# Designing a minibinder against a Saccharothrix Zn ribbon-like protein

The target was a putative RNA-binding Zn ribbon-like protein from Saccharothrix.

Target sequence: MTRPGLDLVATVRSRLGGVPCDGVTTPDTLAAWLSAQGHTVAERPDEAHVREFRALREAAYRLLGAAVDGTTPARVDVDLVNRCARQPAPAVVLSPDLAAVRERPTVAQVLGVLARDVVDLLTGPDRDRLHQCEAEVCGSYFVDTSRAGRRRWCSSATCGNRVRVAAHRSRA

Starting binder sequence: GEEEQRELVLLYGDNLGKTEEEVEKMFEDPKAMVLLLEDIREIIIGFPEDQAIQEAVYAEFKAKAEAQ

In silico complex, binder last:
């Protein structure tokens, strides 16, 4: 559920629909998303950061698809994820009182965190639990941790059975 | 209420691959329901109203399962 790499690719909704909805298209929307993920970045994001974020996101999405489908990943996508993943983590330094102080990350460092989660997902046990949402227009990926391993949708409330979702909404 | 609890379990159970018939049977099997509700808890994060309903029905069935 709370995997940074999956949260990254989820910033585009309805990927298989006619008009996908991209939630991160400007420096302001990138800043808002980073803050919502718990990152207080050391700099104001700019247009180059948005392009880098979106490039990483799409490379990650294609790699997740290759893993689910059992197809050969594109080398350019692997190289892009690896380039981001090599960005060193933010420093942890000493306060005068010998306490640990974590420096605020740059945007590039957050992209590194996201890329490393994608690497961890694809190289670890959760790879075998990776599923694509069954809703026709969704296209999102999630890790199914349920005991039966038969989870169908990334969100019951958003992507679930249309009749049952509508009934739930009308009662809420 | 019991109707809200039933609809929640049916909605989220459907996501977990449970048929309506399977879910209805689990209402008569507290130990099975507890396991299903634990899986449901993991997939409704971020929906406070649904979380509150899940917590209430979980507590009820946990008590029933322990009484067996």
């Amino acid at each position: 559920m709370t995997r940074p790499g999956l949260d990254l690719v989820a910033t585009v909704r309805s990927r298989l629909g006619g008009v996908p909805c991209d939630g991160v298209t400007t420096p302001d929307t990138l800043a808002a998303w980073l803050s919502a993920q718990g990152h207080t970045v050391a700099e104001r994001p700019d247009e180059a950061h948005v392009r880098e974020f979106r490039a990483l996101r799409e490379a990650a999405y294609r790699l997740l698809g290759a893993a689910v489908d059992g197809t050969t990943p594109a080398r350019v996508d692997v190289d892009l994820v690896n380039r981001c993943a090599r960005q060193p983590a933010p420093a942890v330094v000493l306060s005068p009182d010998l306490a640990a102080v974590r420096e605020r990350p740059t945007v590039a460092q957050v992209l590194g965190v996201l890329a490393r989660d994608v690497v961890d997902l694809l190289t670890g046990p959760d790879r075998d639990r990776l599923h694509q949402c069954e809703a026709e227009v969704c296209g999102s990926y999630f890790v199914d941790t349920s005991r039966a391993g038969r989870r169908r949708w990334c969100s019951s409330a958003t992507c679930g059975n249309r009749v049952r979702v509508a009934a739930h909404r009308s009662r809420a | 209420g019991e109707e809200e609890q039933r609809e929640l379990v049916l909605l989220y159970g459907d996501n977990l691959g449970k048929t309506e018939e399977e879910v209805e049977k689990m209402f008569e099997d507290p130990k099975a329901m507890v396991l299903l509700l634990e899986d449901i808890r993991e997939i409704i994060i971020g929906f406070p109203e649904d979380q509150a309903i899940q917590e209430a029905v979980y507590a009820e069935f946990k008590a029933k399962a322990e009484a067996q």

All structures here were computed, and the effects on binding are predictions that have not been tested by experiment.

## The binder's first helix

The first variant combined p.Glu7Tyr and p.Asn15Asp, and it came out behind the starting design in the prediction. Binder Glu7 had formed a salt bridge with target Arg171, while Asn15 had hydrogen-bonded to target Ser156 and the backbone of Arg152 and Trp153. Tyrosine lacks the charge and aspartate lacks the side-chain donor, so either edit could explain why no reliable pose emerged. The starting design remained the reference, the best so far and the basis for further edits.

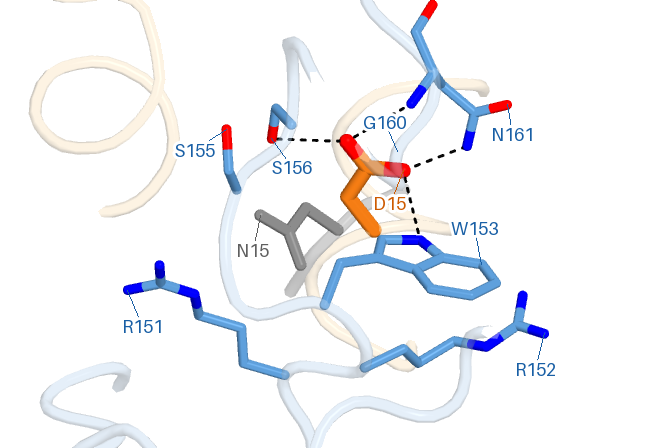
The p.Asn15Asp edit near target Arg152, Trp153 and Ser156, with the old side chain gray, the new one orange and target residues blue. Each close-up shows one of several predicted models, with close polar atoms joined by dashes; the text counts only contacts that most of the models share.

With p.Tyr12Gln and p.Leu16Arg, the design was expected to be a much weaker binder. Binder Tyr12 had rested against target Ser156, and Leu16 against target Arg151. The variant could not be placed with confidence, perhaps because it gave up an aromatic surface and brought a positive charge toward an arginine.

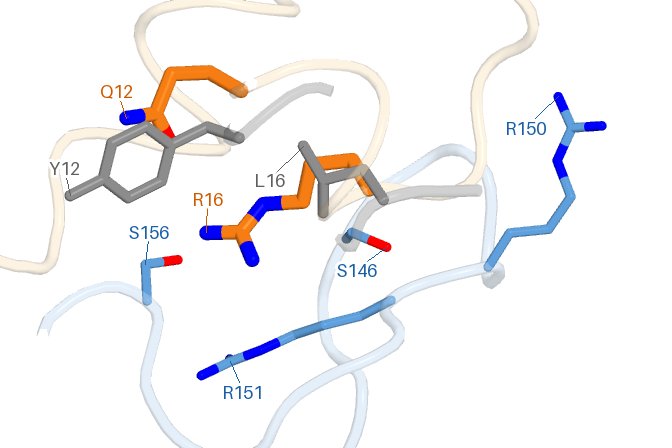
The p.Leu16Arg and p.Tyr12Gln edits with target Ser146, Arg150, Arg151 and Ser156.

The combination of p.Leu8Phe, p.Leu11Phe and p.Ile45Pro was superior by the score and became the reference. Binder Leu11 had packed against target Arg164, Val165 and His168, whereas Phe11 lay against Ser156, Ala157 and the stretch from Arg162 to Arg164. Binder Leu10 and Phe47 lost their packing, and neither Phe8 nor Pro45 touched the target consistently. The broad ring resting on the target loop was the likeliest source of the gain, although it was never tried alone.

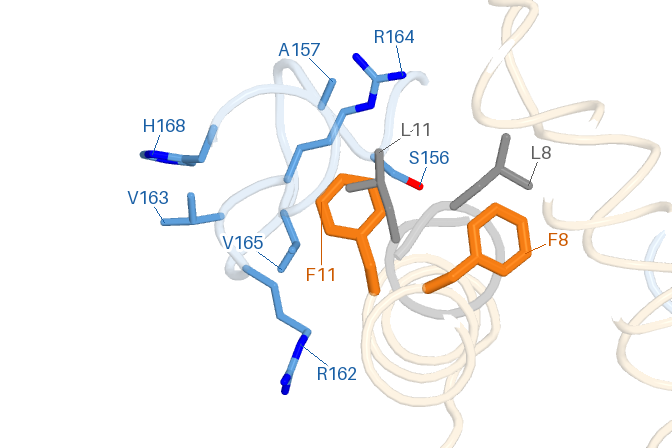
The p.Leu11Phe and p.Leu8Phe edits with target Ser156, Ala157, Arg162 to Val165 and His168.

A variant carrying p.Asn15Leu, p.Gly17Met and p.Leu35Pro fell far behind in the prediction, with no dependable pose. Leucine could not reproduce the side-chain hydrogen bonds of binder Asn15, and methionine added bulk where Gly17 had skimmed target Arg150 and Arg152. Proline may also have distorted the third helix, where Leu35 had packed against target Arg147 and hydrogen-bonded to it through its own backbone.

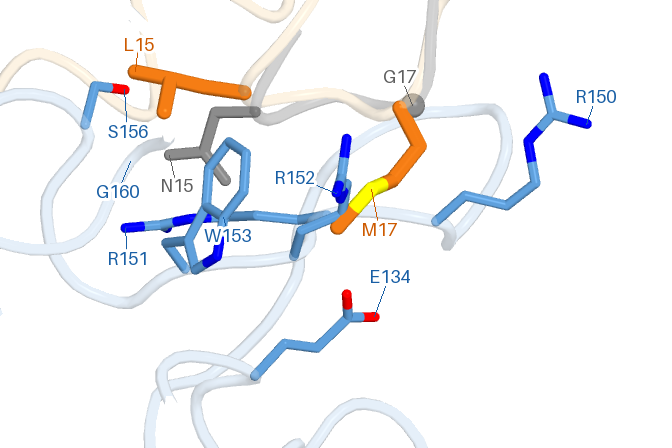
The p.Asn15Leu and p.Gly17Met edits, laid onto the reference pose, near target Arg150 to Trp153 and Ser156.

## The third helix and the binder's loops

The pair p.Ile43His and p.Phe47Ser was far inferior by the score. Binder Ile43 had packed against target Arg151. In a shifted pose, His43 hydrogen-bonded to target Thr145 and, through its backbone, to Arg151, while Ser47 only grazed target Ala157. Binder Leu16 lost its packing on target Arg151, and Phe11 traded Arg164 for Gly160 and Asn161. The new polar contacts apparently did not make up for the disturbed packing.

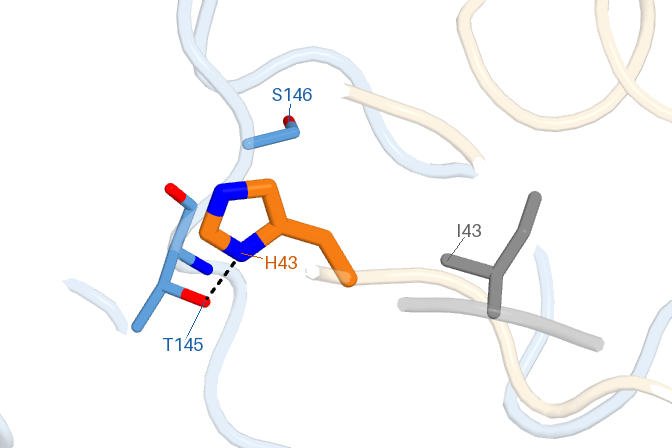
The p.Ile43His edit beside target Thr145 and Ser146, with the old binder laid onto the new pose.

Introducing p.Lys18Gly and p.Glu38Arg gave what was expected to be a much weaker binder. Removing binder Lys18 took a like charge away from target Arg150, but the other edit put a positive charge where Glu38 had paired with target Arg147. That reversal was a plausible reason why the complex could not be modeled reliably, though glycine may also have loosened the loop.

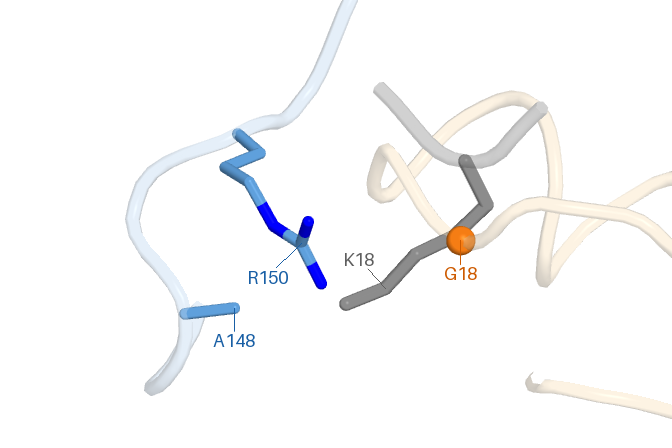
The p.Lys18Gly edit near target Ala148 and Arg150.

Next, p.Glu38Asp with p.Ile43Trp came out far behind in the prediction, again without a credible pose. Aspartate kept the charge of binder Glu38 but had less reach toward target Arg147. Tryptophan may have been too bulky for the place Ile43 occupied against target Arg151.

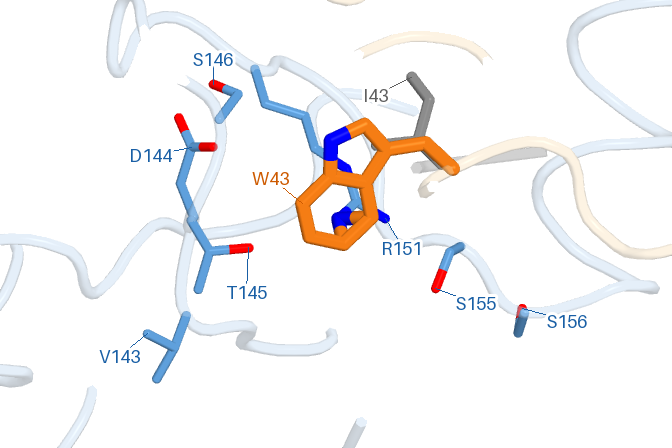
The p.Ile43Trp edit among target Val143 to Ser146, Arg151, Ser155 and Ser156.

By the score, p.Ile43Glu together with p.Asp50Thr was far inferior, and its placement was uncertain. An acid near target Arg151 might seem attractive, but binder Ile43 had made a nonpolar contact there, and an arginine offers a hydrocarbon stem as well as a charge. Threonine also removed the carboxylate with which binder Asp50 had bridged to target Arg164 in the reference.

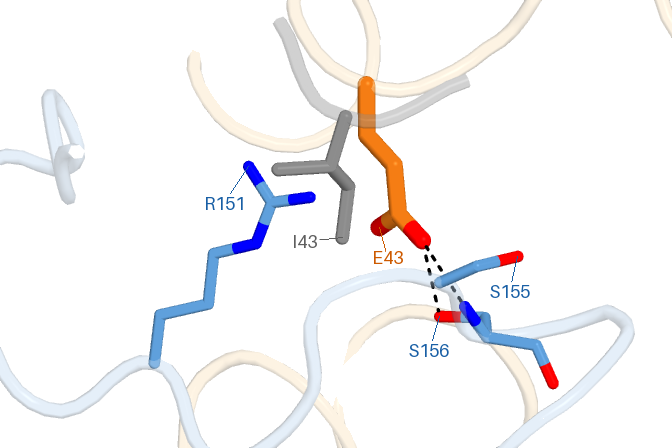
The p.Ile43Glu edit with target Arg151, Ser155 and Ser156.

## Around target Arg150 to Trp153 and Ala157

The variant with p.Asp14Glu and p.Lys18Gln was expected to be a stronger binder, and both edits were carried forward. Binder Asp14 had formed a salt bridge with target Arg152 and packed against Trp153 and Arg162. The longer Glu14 kept these contacts, adding a salt bridge with target Arg162 and a hydrogen bond to Asn161. Neutral Gln18 removed the like charge near target Arg150, which now paired with binder Glu22. Both edits seemed to suit this positive surface, though their shares could not be separated.

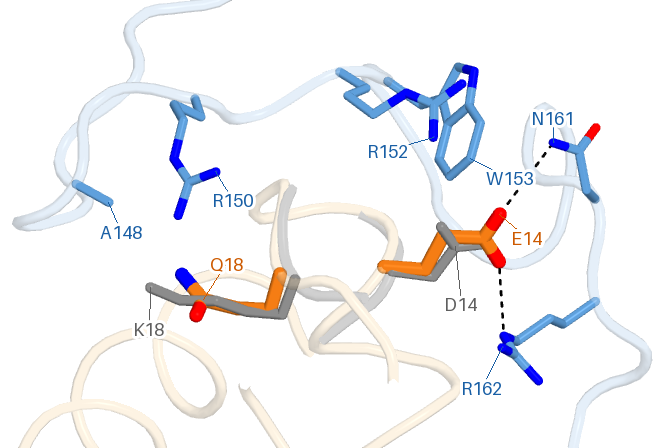
The p.Asp14Glu and p.Lys18Gln edits with target Arg150, Arg152, Trp153, Asn161 and Arg162.

Adding p.Arg41Gln and p.Phe47Asn put the design ahead in the prediction, making it the new reference. Binder position 41 had no persistent target contact before or after, and Asn47 lost the faint contact of Phe47 with target Ala157. The contacts did not explain the gain, although shedding a positive charge may have helped against an arginine-rich site.

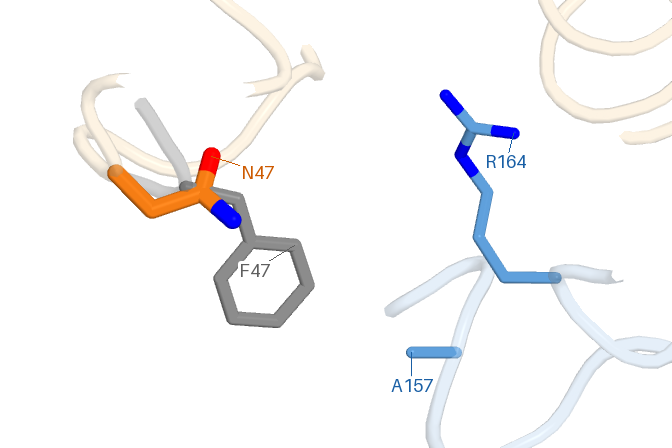
The p.Phe47Asn edit near target Ala157 and Arg164.

The edits p.Glu14Phe and p.Leu35Phe left the design far inferior by the score. The pose moved, and binder Phe14 packed only against target Val163, without the salt bridges and hydrogen bond of Glu14. Phe35 kept the contacts that Leu35 had made with target Arg147, so the missing acid was the more likely cause.

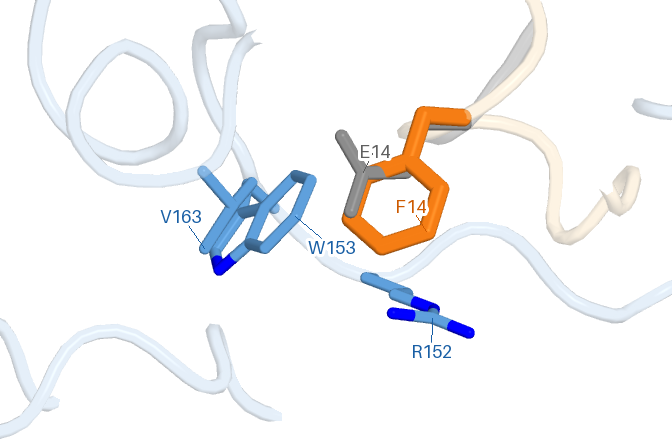
The p.Glu14Phe edit with target Arg152, Trp153 and Val163, the old binder laid onto the new pose.

A much weaker binder was expected from p.Gln18Met and p.Ile43Ala. Binder Gln18 had only brushed target Arg150, and Met18 made no lasting contact. Ala43 touched target Ser146 and hydrogen-bonded to Arg151 through its backbone, but lost the packing of Ile43 on that arginine. Binder Asp39 gained packing on target Arg147. As with the earlier replacements at position 43, the result suggested that isoleucine's size and nonpolar shape mattered.

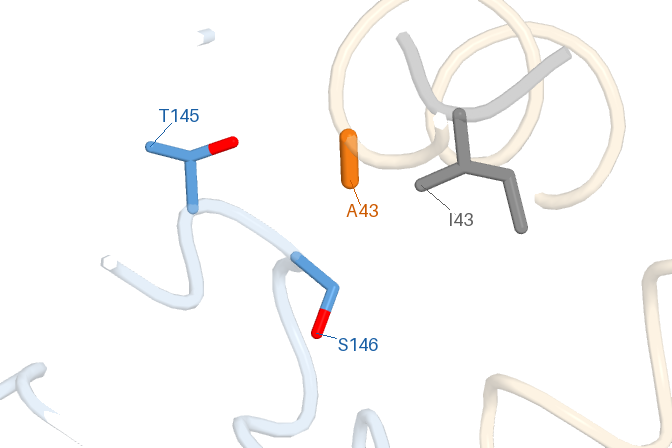
The p.Ile43Ala edit beside target Thr145 and Ser146, with the old binder laid onto the new pose.

## Target Ser156 and the surrounding arginines

Together, p.Leu10Met, p.Phe11Trp and p.Tyr12Trp came out far behind in the prediction. The binder shifted, and Trp11 retained only target Arg164 from the broad patch that Phe11 had covered. Met10 lost a marginal contact with target Arg162, Trp12 no longer rested on target Ser156, and binder Asn15 lost its hydrogen bond to that serine. The larger rings seemingly did not fit the same arrangement.

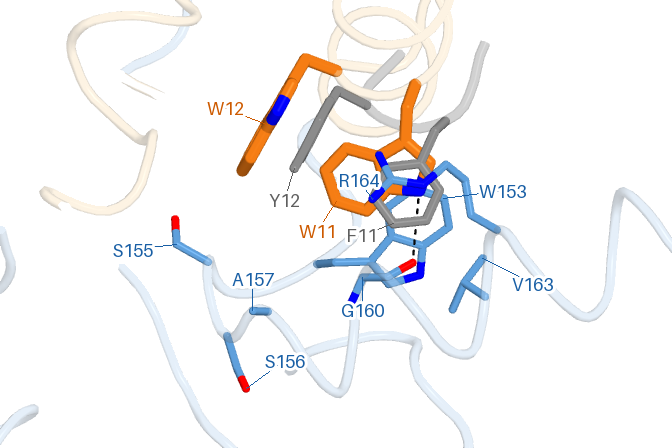
The p.Phe11Trp and p.Tyr12Trp edits near target Trp153, Ser156, Ala157, Val163 and Arg164.

The variant bearing p.Leu16Phe and p.Glu49Asn was far inferior by the score. Binder Phe16 kept the packing of Leu16 on target Arg151 and also reached Ser146, while position 49 stayed out of steady contact. However, binder Glu14 lost its salt bridge with target Arg152, and target Arg147 lost both its hydrogen bond with Leu35 and its salt bridge with Asp39. The ring may have pushed these neighboring pairs apart.

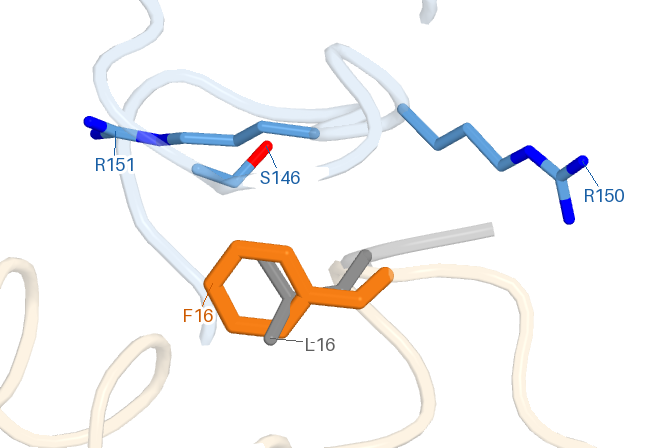
The p.Leu16Phe edit with target Ser146, Arg150 and Arg151.

With p.Glu7Arg and p.Leu36Tyr, the expectation was a much weaker binder. In this reference, binder Glu7 had formed a salt bridge with target Arg164, packed against Val165 and hydrogen-bonded to its backbone. Arg7 kept none of this, and binder Glu14 also lost its bridge to target Arg152. Position 36 had no regular target contact either way, so charge reversal was the simpler explanation.

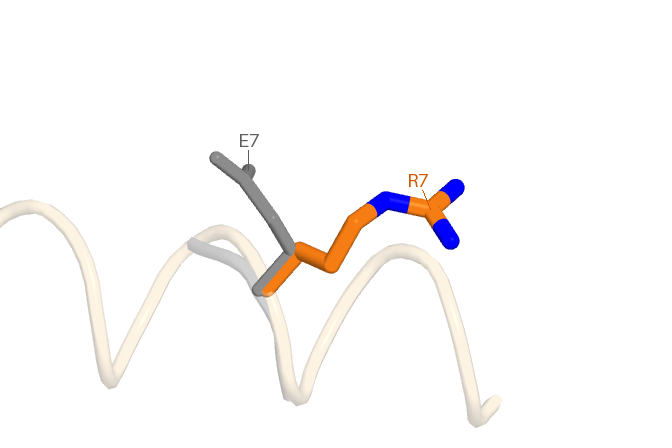
The p.Glu7Arg edit, with the old binder laid onto the new pose and no target residue close enough to be drawn.

The prediction placed p.Tyr12Lys with p.Glu22Gln far behind the reference. Binder Lys12 lost the tyrosine's contact with target Ser156, and Asn15 again lost its hydrogen bond there. Neutral Gln22 gave up the salt bridge with target Arg150. Added packing between binder Asp39 and target Arg147 apparently did not compensate.

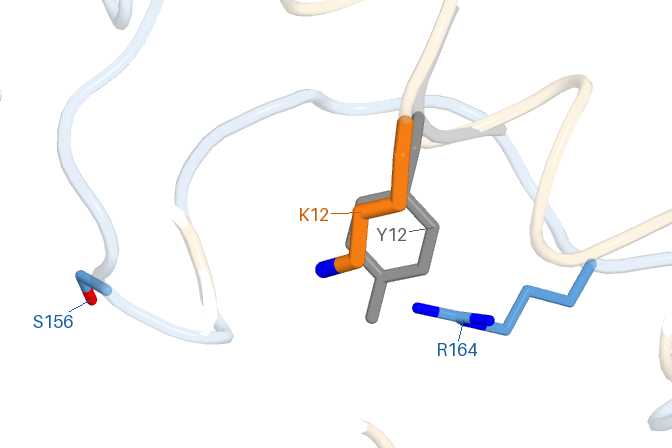
The p.Tyr12Lys edit with target Ser156 and Arg164.

Two edits seen earlier, p.Asn15Asp and p.Ile43His, proved far inferior by the score when combined. No trustworthy pose was obtained. The variant altered both the hydrogen-bonding amide of binder Asn15 and the nonpolar side chain that had lain against target Arg151, and either loss could have been responsible.

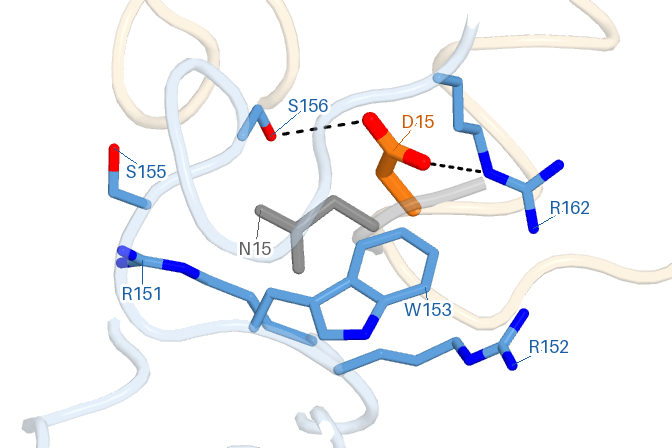
The p.Asn15Asp edit among target Arg151 to Trp153, Ser155, Ser156 and Arg162.

The design with p.Glu14Arg and p.Glu42Gln was expected to be a much weaker binder. Binder Arg14 still packed against target Trp153, and it gained packing on Arg164 and a hydrogen bond to the Gly160 backbone. Yet the salt bridges of Glu14 were gone, and its replacement sat near the like charges of target Arg152 and Arg164. Position 42 hardly touched the target in either form, which pointed to repulsion at position 14.

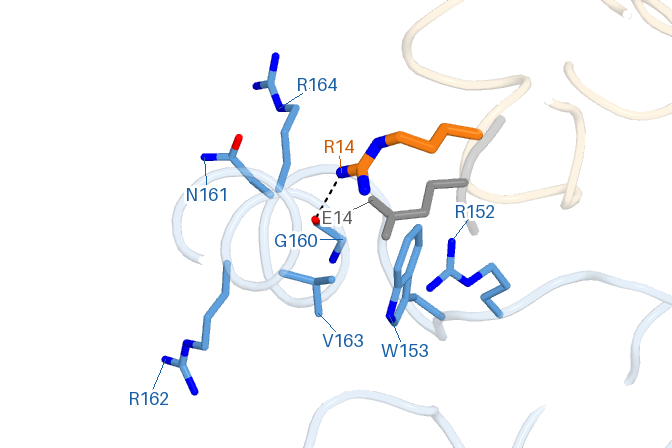
The p.Glu14Arg edit with target Arg152, Trp153 and Gly160 to Arg164.

Combining p.Tyr12Trp with p.Glu20Phe left the design far behind in the prediction. In an altered pose, binder Trp12 packed against target Ser155 instead of Ser156, and Phe20 packed against target Arg164 where Glu20 had bridged to Arg162. Binder Ile43 gained a backbone hydrogen bond to target Ser155, but Phe11 and Asn15 both lost hold of Ser156. This suggested again that Tyr12 helped position its neighbors.

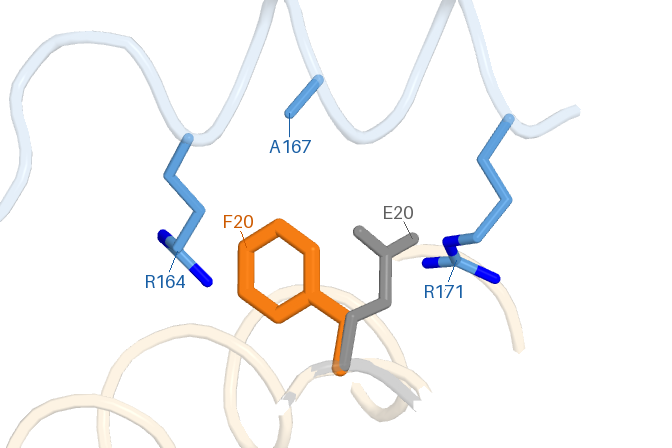
The p.Glu20Phe edit near target Arg164, Ala167 and Arg171, with the old binder laid onto the new pose.

## The interface as a whole

The best design carried p.Leu8Phe, p.Leu11Phe, p.Asp14Glu, p.Lys18Gln, p.Arg41Gln, p.Ile45Pro and p.Phe47Asn. It was expected to be a much stronger binder than the starting design, and its interface was modeled with confidence.

Final binder sequence: GEEEQREFVLFYGENLGQTEEEVEKMFEDPKAMVLLLEDIQEIIPGNPEDQAIQEAVYAEFKAKAEAQ

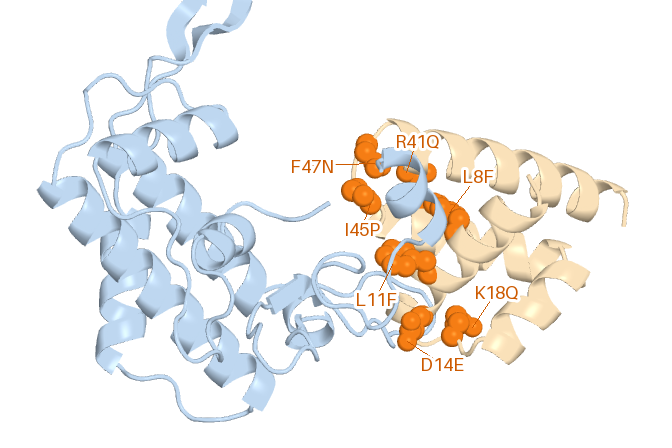
The whole final complex, with the target pale blue, the binder pale orange and side chains that differ from the start as orange spheres.

The predictions favored a binder that met the target's arginine-rich loops with well-placed acids. Binder Glu14 paired with target Arg152 and Arg162, Glu7 and Asp50 with Arg164, Glu20 with Arg162, Glu22 with Arg150, and Asp39 with Arg147. Neutral glutamines at positions 18 and 41 accompanied predicted gains.

Among these charges, the predictions favored closely fitted side chains. Binder Phe11 covered target Ser156, Ala157 and Arg162 to Arg164, and Tyr12 rested on Ser156. Asn15 supplied an amide for hydrogen bonds to target Ser156 and the backbone of Arg152 and Trp153. Medium-sized aliphatic residues, binder Leu16 and Ile43, lay against target Arg151, while the backbones of Gly17 and Leu35 hydrogen-bonded to target Arg150 and Arg147, respectively.

Because the edits always came in groups, lessons about single positions remained inferences. With that limit, the predictions argued against positive charges facing the target's arginines, removal of the paired acids, tryptophan at binder position 11 or 12, a ring at 16, and replacement of Tyr12, Asn15 or Ile43.